The target is a polysaccharide deacetylase family protein from Enterobacteriaceae.

Target sequence, possibly a single domain of the protein: MLDGKDLPILMYHHVSNKPGLVTLSPRTFREQMKWLAESGWKTVTAAEVEAFYRGETLPRKSVMLTFDDGWLDNWLQVFPVLQEFRLHAHLFLVTGLVGNGPVRISADAKEYSHEKCQLLVELGRADEVMLRWSEVREMYRSGLVEFHSHTHTHQRWDSMPDIRRPQDLLRADVLLSRERMKEMLGYYSRHLCWPEGYYNHDYIEVAKELGFS

Starting minibinder sequence: MSRRSLAPLVLFRDGKTYYLYREDDRIVARDERGREVPREEVRKAYRLARELGGYAPFVAAEEAAR

Every structure and outcome below comes from computational prediction and assessment of the interface, and none from measurement.

The first mutant carries Ser2Arg and Lys44Val. In the starting binder, Ser2 sits in a loop with no lasting target contact, while Lys44, in helix 1, forms a salt bridge with target Asp6, leans on Trp41 and hydrogen-bonds to the Arg60 backbone. Applied to this binder, the pair yields a tighter predicted binder. The pose shifts, Val44 keeps only a contact with Asp6, and Arg2 finds no partner. The salt bridge seems dispensable, though these contacts do not explain the gain. This mutant becomes the reference, the best design so far, on which new mutants are built and against which they are judged.

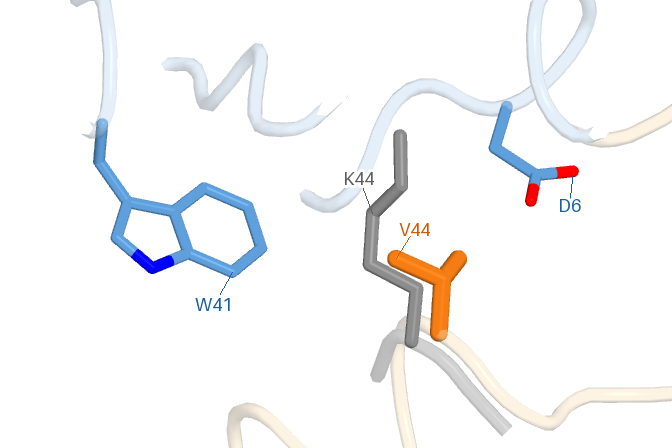
Lys44Val beside target Asp6 and Trp41, with the old binder laid onto the new pose, the old side chain gray, the new one orange and target residues blue. In every panel, a dashed line is a polar contact in that particular model; a bond that most other predictions lack is treated as absent in the text.

Next come Arg4Leu, Val10Pro, Leu48Trp and Leu52Met. Binder Arg4 is free of the target, whereas Val10, in strand 1, makes a backbone hydrogen bond with target Ile9. In helix 1, Leu48 rests against target Pro8, Trp35 and Trp41, and Leu52 against target Leu10, Gln32 and Trp35. With these mutations, predicted binding appears greatly diminished. No reliable pose emerges. Proline lacks an amide hydrogen and distorts strands, making it a plausible culprit, but its effect is not isolated.

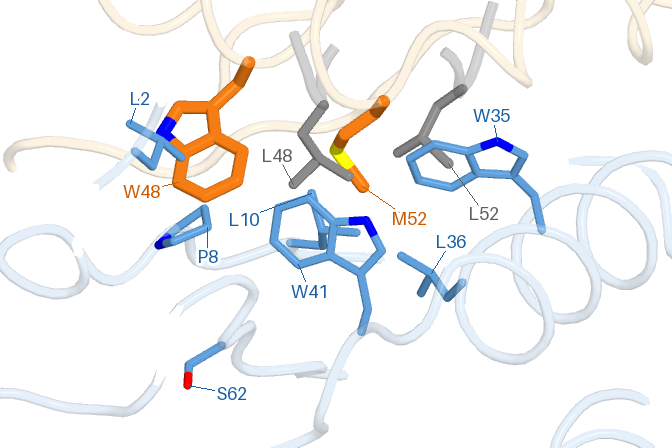
Leu48Trp and Leu52Met among target residues including Pro8, Leu10, Trp35 and Trp41.

Leu11Asp and Leu48Phe replace the strand 1 leucine that lies along target Asp6, Leu7 and Pro8, and the helix leucine beside the target tryptophans. Once they are introduced, the modelled interaction weakens sharply. The binder cannot be placed with confidence. An aspartate could repel target Asp6, and a rigid phenyl ring may fit poorly where leucine sat.

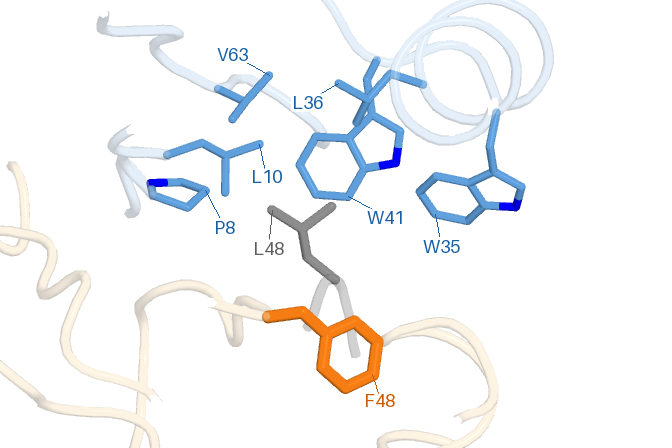
Leu48Phe, laid onto the earlier pose, near target Pro8, Leu10, Trp35 and Trp41.

Another mutant combines Leu6Lys, Leu9Lys, Leu11Phe and Phe12Ala. The binder's loop residue Leu6 touches target Leu21. Along strand 1, Leu9 meets target Pro8 and Leu10, Leu11 covers target Asp6 through Pro8, and Phe12 contacts target Phe52 and Leu185 while pairing with the Leu7 backbone. These mutations yield a far looser predicted binder, with no dependable pose. Burying a lysine at position 9 and removing most of the side chain at 12 could each be costly.

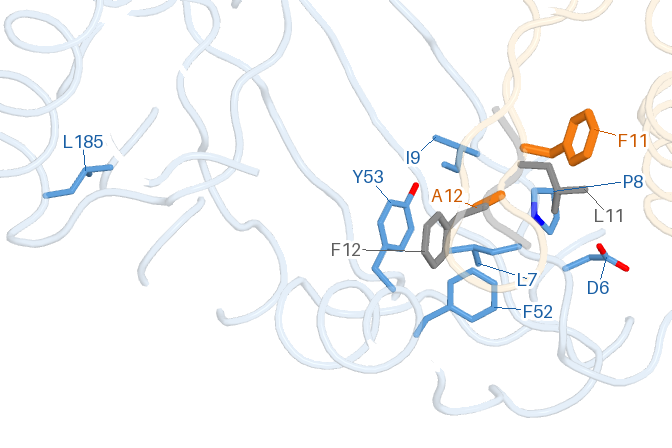
Phe12Ala and Leu11Phe with target residues including Asp6, Pro8, Phe52 and Leu185.

Leu9Lys, Phe12Tyr, Arg30Phe and Leu48Trp revisit the binder's nonpolar contacts around target Pro8, Phe52 and Trp35, and also change an arginine in strand 3 that has no steady partner. In their presence, computed binding appears much diminished. The placement is again uncertain. Leu9Lys and Leu48Trp have each appeared in an earlier losing mutant, which casts suspicion on them without proving either responsible.

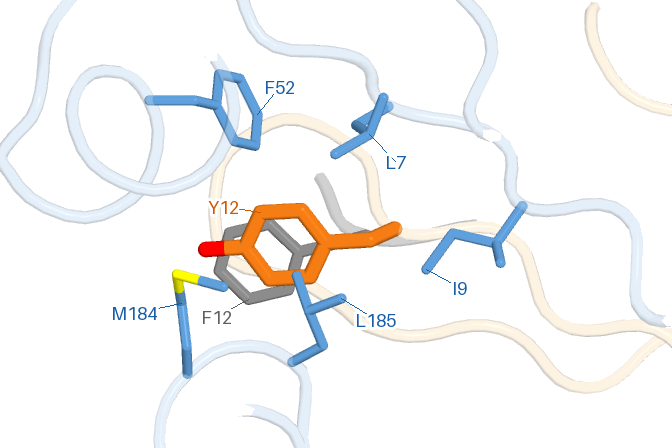
Phe12Tyr, superposed on the earlier pose, near target Leu7, Ile9, Phe52 and Leu185.

The next set is Ala7Met, Arg43Pro, Tyr55Leu and Pro57Ile. Binder Ala7 grazes target Met11, and Arg43 makes no lasting contact. In helix 2, Tyr55 brushes target Tyr12, Leu24 and Gln32, while Pro57 sits against target Val22 and Thr23. Once these are introduced, the predicted interaction weakens. Leu55 keeps its light contacts, but Met7, Pro43 and Ile57 engage nothing. The binder shifts, gaining a backbone bond to target Met11 among other contacts, but losing packing against Leu21, Ile9 and Asp6. A proline within helix 1 may contribute by straining it.

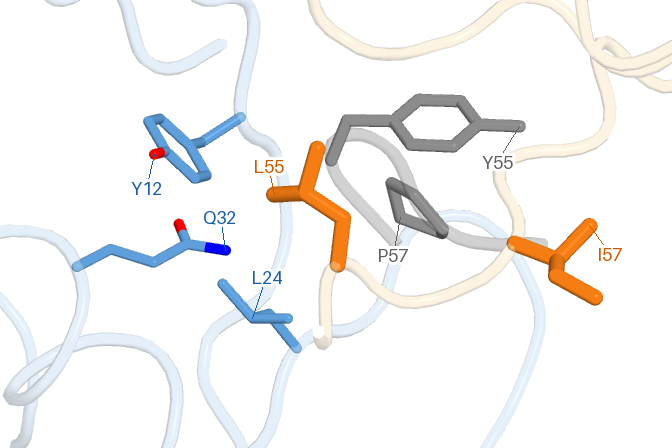
Tyr55Leu and Pro57Ile with target Tyr12, Leu24 and Gln32, the old binder laid onto the new pose.

Leu11Lys and Glu62Ala change the binder leucine over target Asp6, Leu7 and Pro8, and a helix 2 glutamate with no regular contact. Applied to the reference, they yield a much looser binder in the prediction, and no trustworthy pose. Mutants with either charge at position 11 have now fared badly, suggesting that nonpolar coverage matters more here than complementing target Asp6.

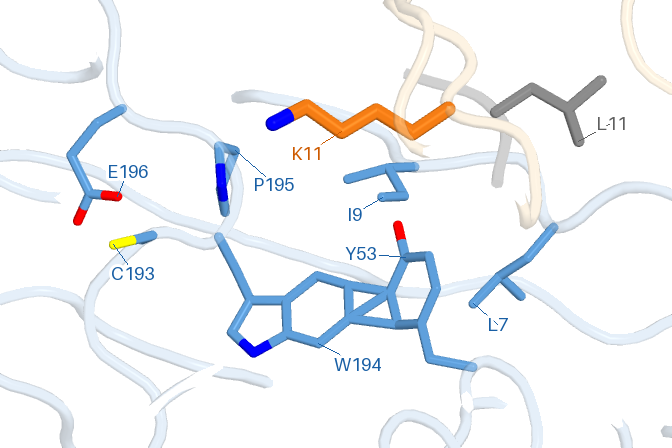
Leu11Lys with target residues including Leu7, Ile9, Tyr53 and Trp194.

Val44Thr and Leu48Trp both lie in helix 1, where the valine touches target Asp6 and the leucine meets Pro8, Trp35 and Trp41. In their presence, predicted binding appears strongly diminished. In a shifted pose, Trp48 reaches target Leu2, Pro8 and Trp41 but misses Trp35, and Thr44 only skims Leu2. Binder Leu11 also loses target Pro8, and binder Leu52 loses Gln32. The bulky indole probably unseats its neighbours, although the polar threonine may share the blame.

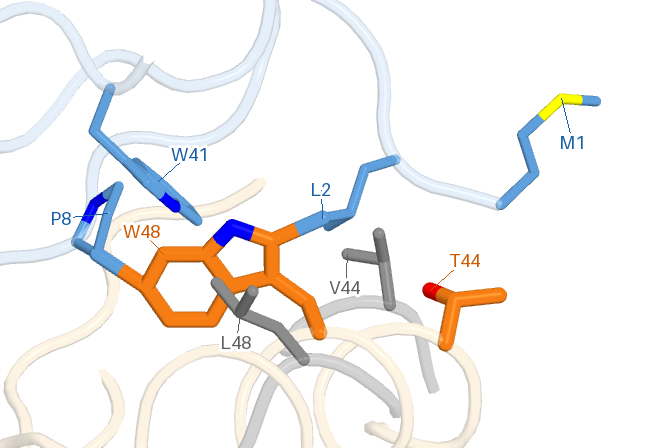
Leu48Trp and Val44Thr near target Met1, Leu2, Pro8 and Trp41, the old binder laid onto the new pose.

Now consider Leu6His, Val10Ala, Phe12Arg and Pro57Leu. Binder Leu6 touches target Leu21, Val10 pairs with and packs against target Ile9, Phe12 meets target Phe52 and Leu185, and Pro57 rests on target Val22 and Thr23. Once these are introduced, the predicted interaction strengthens.

The binder settles differently, with His6 against target Leu21 and Val22, Ala10 against Met11, Arg12 against Phe52 and Tyr53, and Leu57 just reaching Gln32. The backbone bonds to target Leu7 and Ile9 survive, and binder Pro8 adds one to Met11. Binder Tyr19 and Val44 pick up target Met11 and Leu2, respectively. Longer strand pairing may explain the gain, as may arginine's ability to lie against aromatic rings, but no mutation can be credited alone. All four carry forward in the new reference.

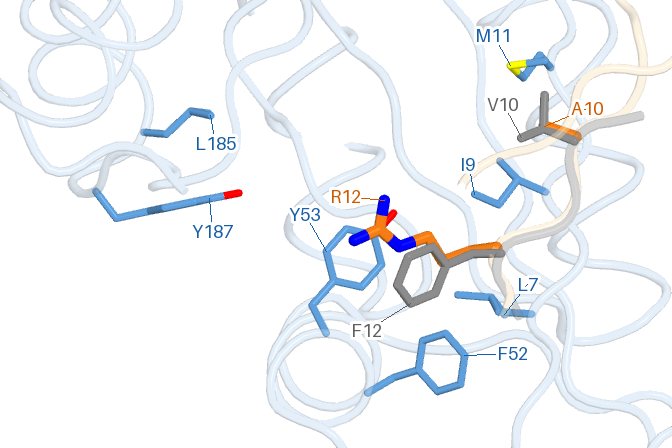
Phe12Arg and Val10Ala with target residues including Ile9, Met11, Phe52 and Tyr53.

Tyr55Glu and Val59Pro alter helix 2 residues that have no persistent target contact in this reference. Together they yield a binder predicted to be roughly equivalent, and the reference stays. Glu55 remains free, Pro59 brushes target Leu21, and binder His6 gains a hydrogen bond to the target Met11 backbone. An added hydrogen bond need not bring a net benefit.

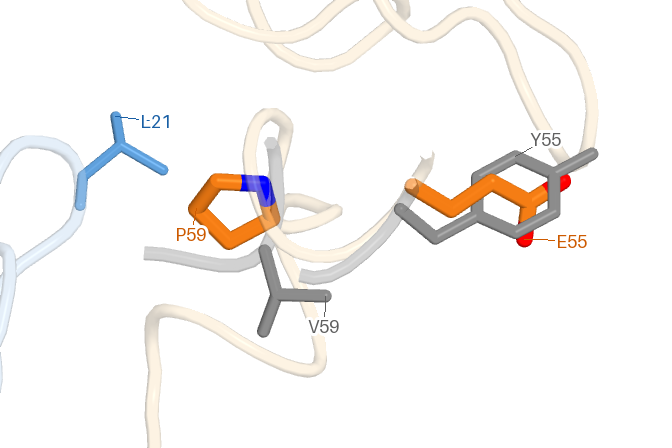
Val59Pro and Tyr55Glu with target Leu21.

Ser5Pro and Arg33Glu fall in binder loops, where Ser5 grazes target Glu196 and Arg33 has no steady partner. In their presence, modelled binding appears essentially unaffected, and neither is kept. Neither new residue engages the target, which probably explains why a proline and a charge reversal are tolerated.

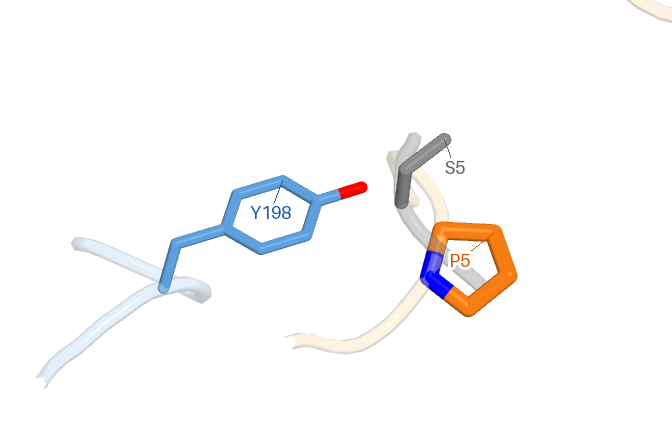
Ser5Pro with target Tyr198.

Arg12Glu and Leu57Tyr reverse the binder charge beside target Phe52 and Tyr53 and enlarge the residue that skims Gln32. Once they are introduced, the computed interaction weakens. Yet Glu12 keeps the earlier contacts, adds target Ile9 and hydrogen-bonds to Tyr53, while Tyr57 settles against target Tyr12 and Gln32. The pose shifts, and binder Ala64 loses target Leu21. The contacts alone do not explain the decline, though stripping water from a carboxylate may cost more than they return.

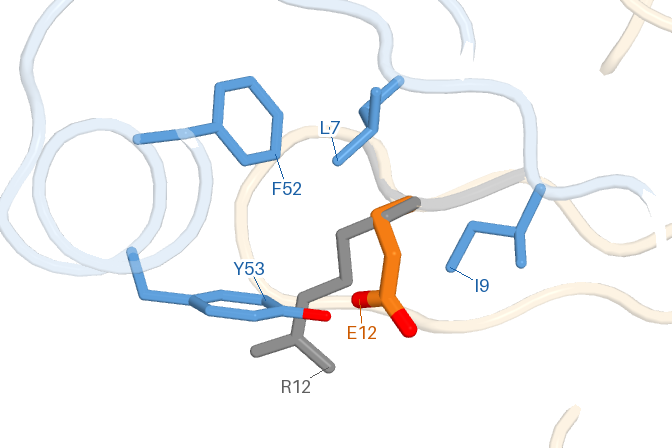
Arg12Glu beside target Leu7, Ile9, Phe52 and Tyr53.

Ala7Ile, Glu51Phe, Leu52Asp and Glu62Leu come together. Binder Ala7 and Glu62 lightly touch target Met11 and Leu21, respectively, and Glu51 lies on target Trp35. Binder Leu52 nestles among target Leu10, Gln32, Trp35 and Leu36, its backbone hydrogen-bonded to Gln32. These mutations yield a far looser predicted binder, whose position is unresolved. Aspartate in the largely hydrophobic site of Leu52 is the likeliest cause, although the other changes may contribute.

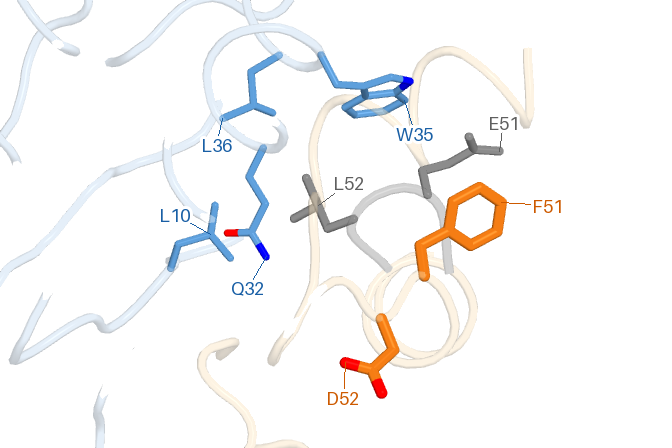
Leu52Asp and Glu51Phe, laid onto the earlier pose, with target Leu10, Gln32, Trp35 and Leu36.

Tyr19Val and Leu57His replace a strand 2 tyrosine resting on target Met11 and the leucine at the edge of target Gln32. In their presence, predicted binding appears diminished. The binder moves, bringing Val19 to target Leu169, leaving His57 brushing target Leu24 and Gln32, and parting His6 from target Val22. Target Asp173 gains a salt bridge with binder Arg12 but also lies near binder Glu32. That repulsion, or the loss of the ring against Met11, could account for the result.

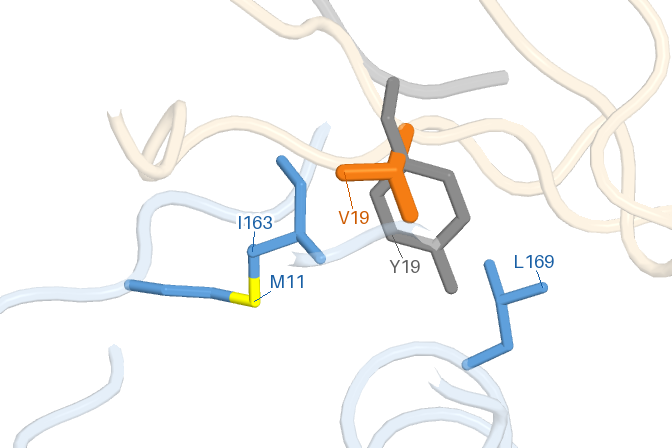
Tyr19Val with target Met11, Ile163 and Leu169.

Asp24Gly and Val59Pro change a loop residue and a helix 2 residue, neither in regular contact with the target. Once they are introduced, the modelled interaction persists much as before, so the reference stands. Gly24 stays free, and in a shifted pose Pro59 meets target Val22 while binder Ala64 leaves Leu21. The gain and loss may simply cancel.

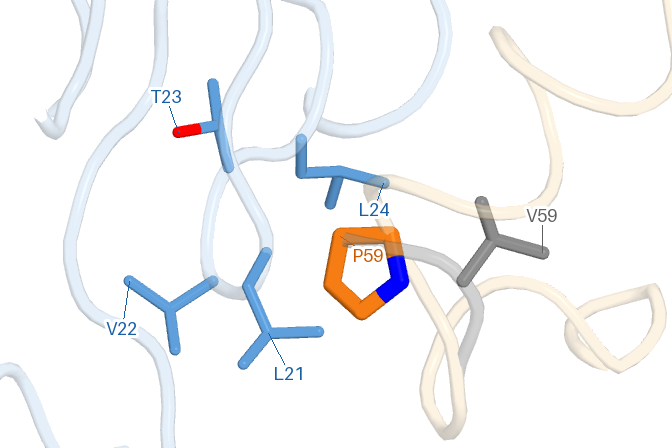
Val59Pro near target Leu21, Val22, Thr23 and Leu24, the old binder laid onto the new pose.

Another mutant carries Ser5Asp, Arg13Met, Glu62Tyr and Ala65Phe. Binder Arg13, in strand 1, forms a salt bridge with target Asp6. The others make only glancing contacts, Ser5 with target Glu196, and Glu62 and Ala65 with target Leu21. The set yields a much looser predicted binder with no credible pose. Losing the salt bridge, placing an acid near Glu196 and crowding Leu21 with rings are all possible causes that cannot be separated here.

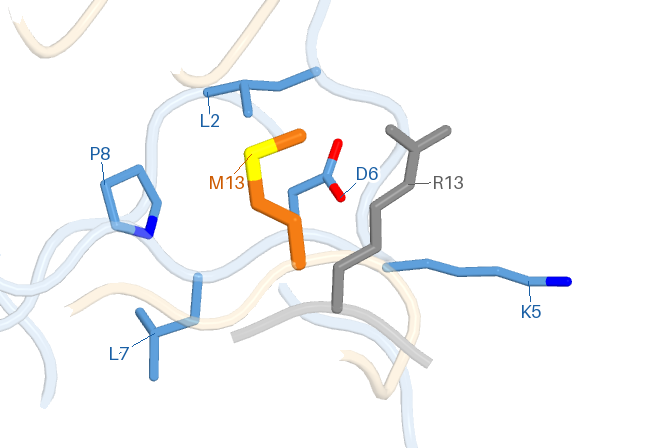
Arg13Met, superposed on the earlier pose, near target residues including Lys5, Asp6 and Leu7.

Ala10Val and Leu11Tyr lie in strand 1, where Ala10 pairs with target Ile9 and touches Met11, and Leu11 covers target Asp6 and Pro8. In their presence, computed binding appears largely unaffected, and they are not retained. Val10 adds packing against Ile9, while Tyr11 keeps the leucine's contacts and hydrogen-bonds to Asp6. As the pose shifts, binder Arg13 gains a salt bridge to target Asp3, but binder Tyr19 and Ala64 lose their hold on Met11 and Leu21. Tyrosine plausibly preserves the nonpolar surface that charged residues at position 11 supply poorly.

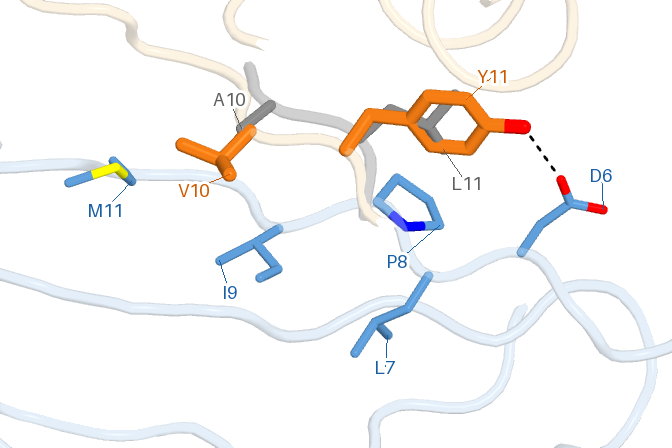
Ala10Val and Leu11Tyr along target Asp6, Leu7, Pro8, Ile9 and Met11.

Leu52Lys and Ala61Ile replace the binder leucine held among target Leu10, Gln32, Trp35 and Leu36, and a helix 2 alanine that grazes target Leu21 and Val22. Once they are introduced, the predicted interaction weakens greatly. Neither new residue keeps a steady contact, and the displaced binder's Leu9, Arg13 and Ala64 lose target Leu10, Asp6 and Leu21, respectively. Taken with the Leu52Asp mutant, this suggests that the site rejects either charge, though neither mutation is tested alone.

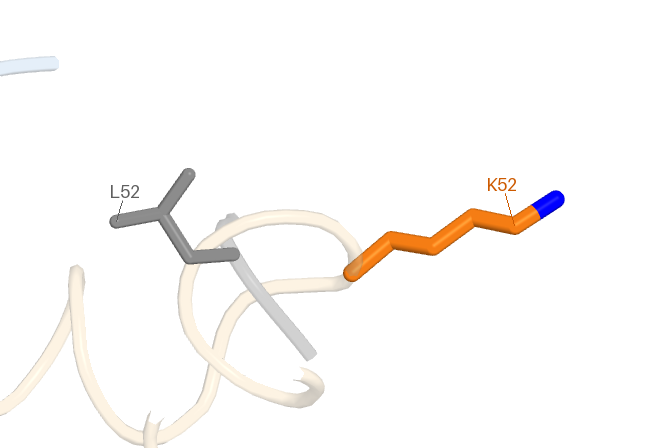
Leu52Lys, with the old binder laid onto the new pose and no target residue close enough to draw.

The best design overall carries Ser2Arg, Leu6His, Val10Ala, Phe12Arg, Lys44Val and Pro57Leu. It is predicted to bind far better than the start, through a confidently modelled interface.

Final sequence: MRRRSHAPLALRRDGKTYYLYREDDRIVARDERGREVPREEVRVAYRLARELGGYALFVAAEEAAR

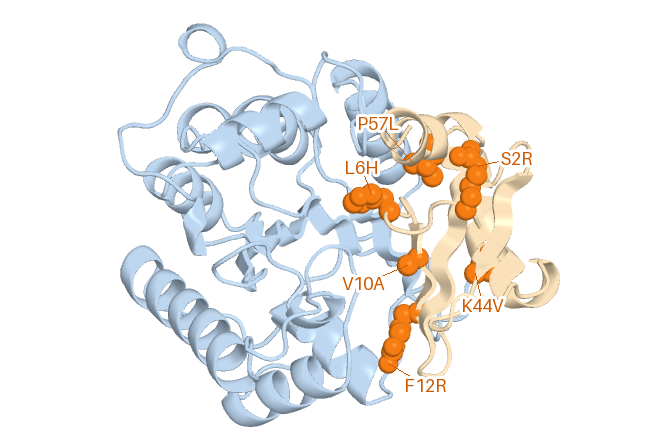
The final complex, with the target pale blue, the binder pale orange and side chains that differ from the start as orange spheres.

The predictions favor a binder whose positions 8, 10 and 12 pair with the backbone of target Met11, Ile9 and Leu7. Along this stretch they favor leucine at 9, alanine or valine at 10, and leucine or tyrosine at 11. Arginine suits position 12, against target Phe52 and Tyr53, and position 13, opposite target Asp6. In helix 1, they favor leucines at 48 and 52 on the hydrophobic surface around target Trp35. Binder Tyr19 supports the interface at target Met11, as do His6 and Ala64 at target Leu21, while peripheral binder positions such as 24, 33 and 59 tolerate change.

Judging from mutants that always combine several changes, the predictions favor avoiding charge at 9, 11 and 52, proline at 10, alanine or glutamate at 12, and aromatic bulk at 48.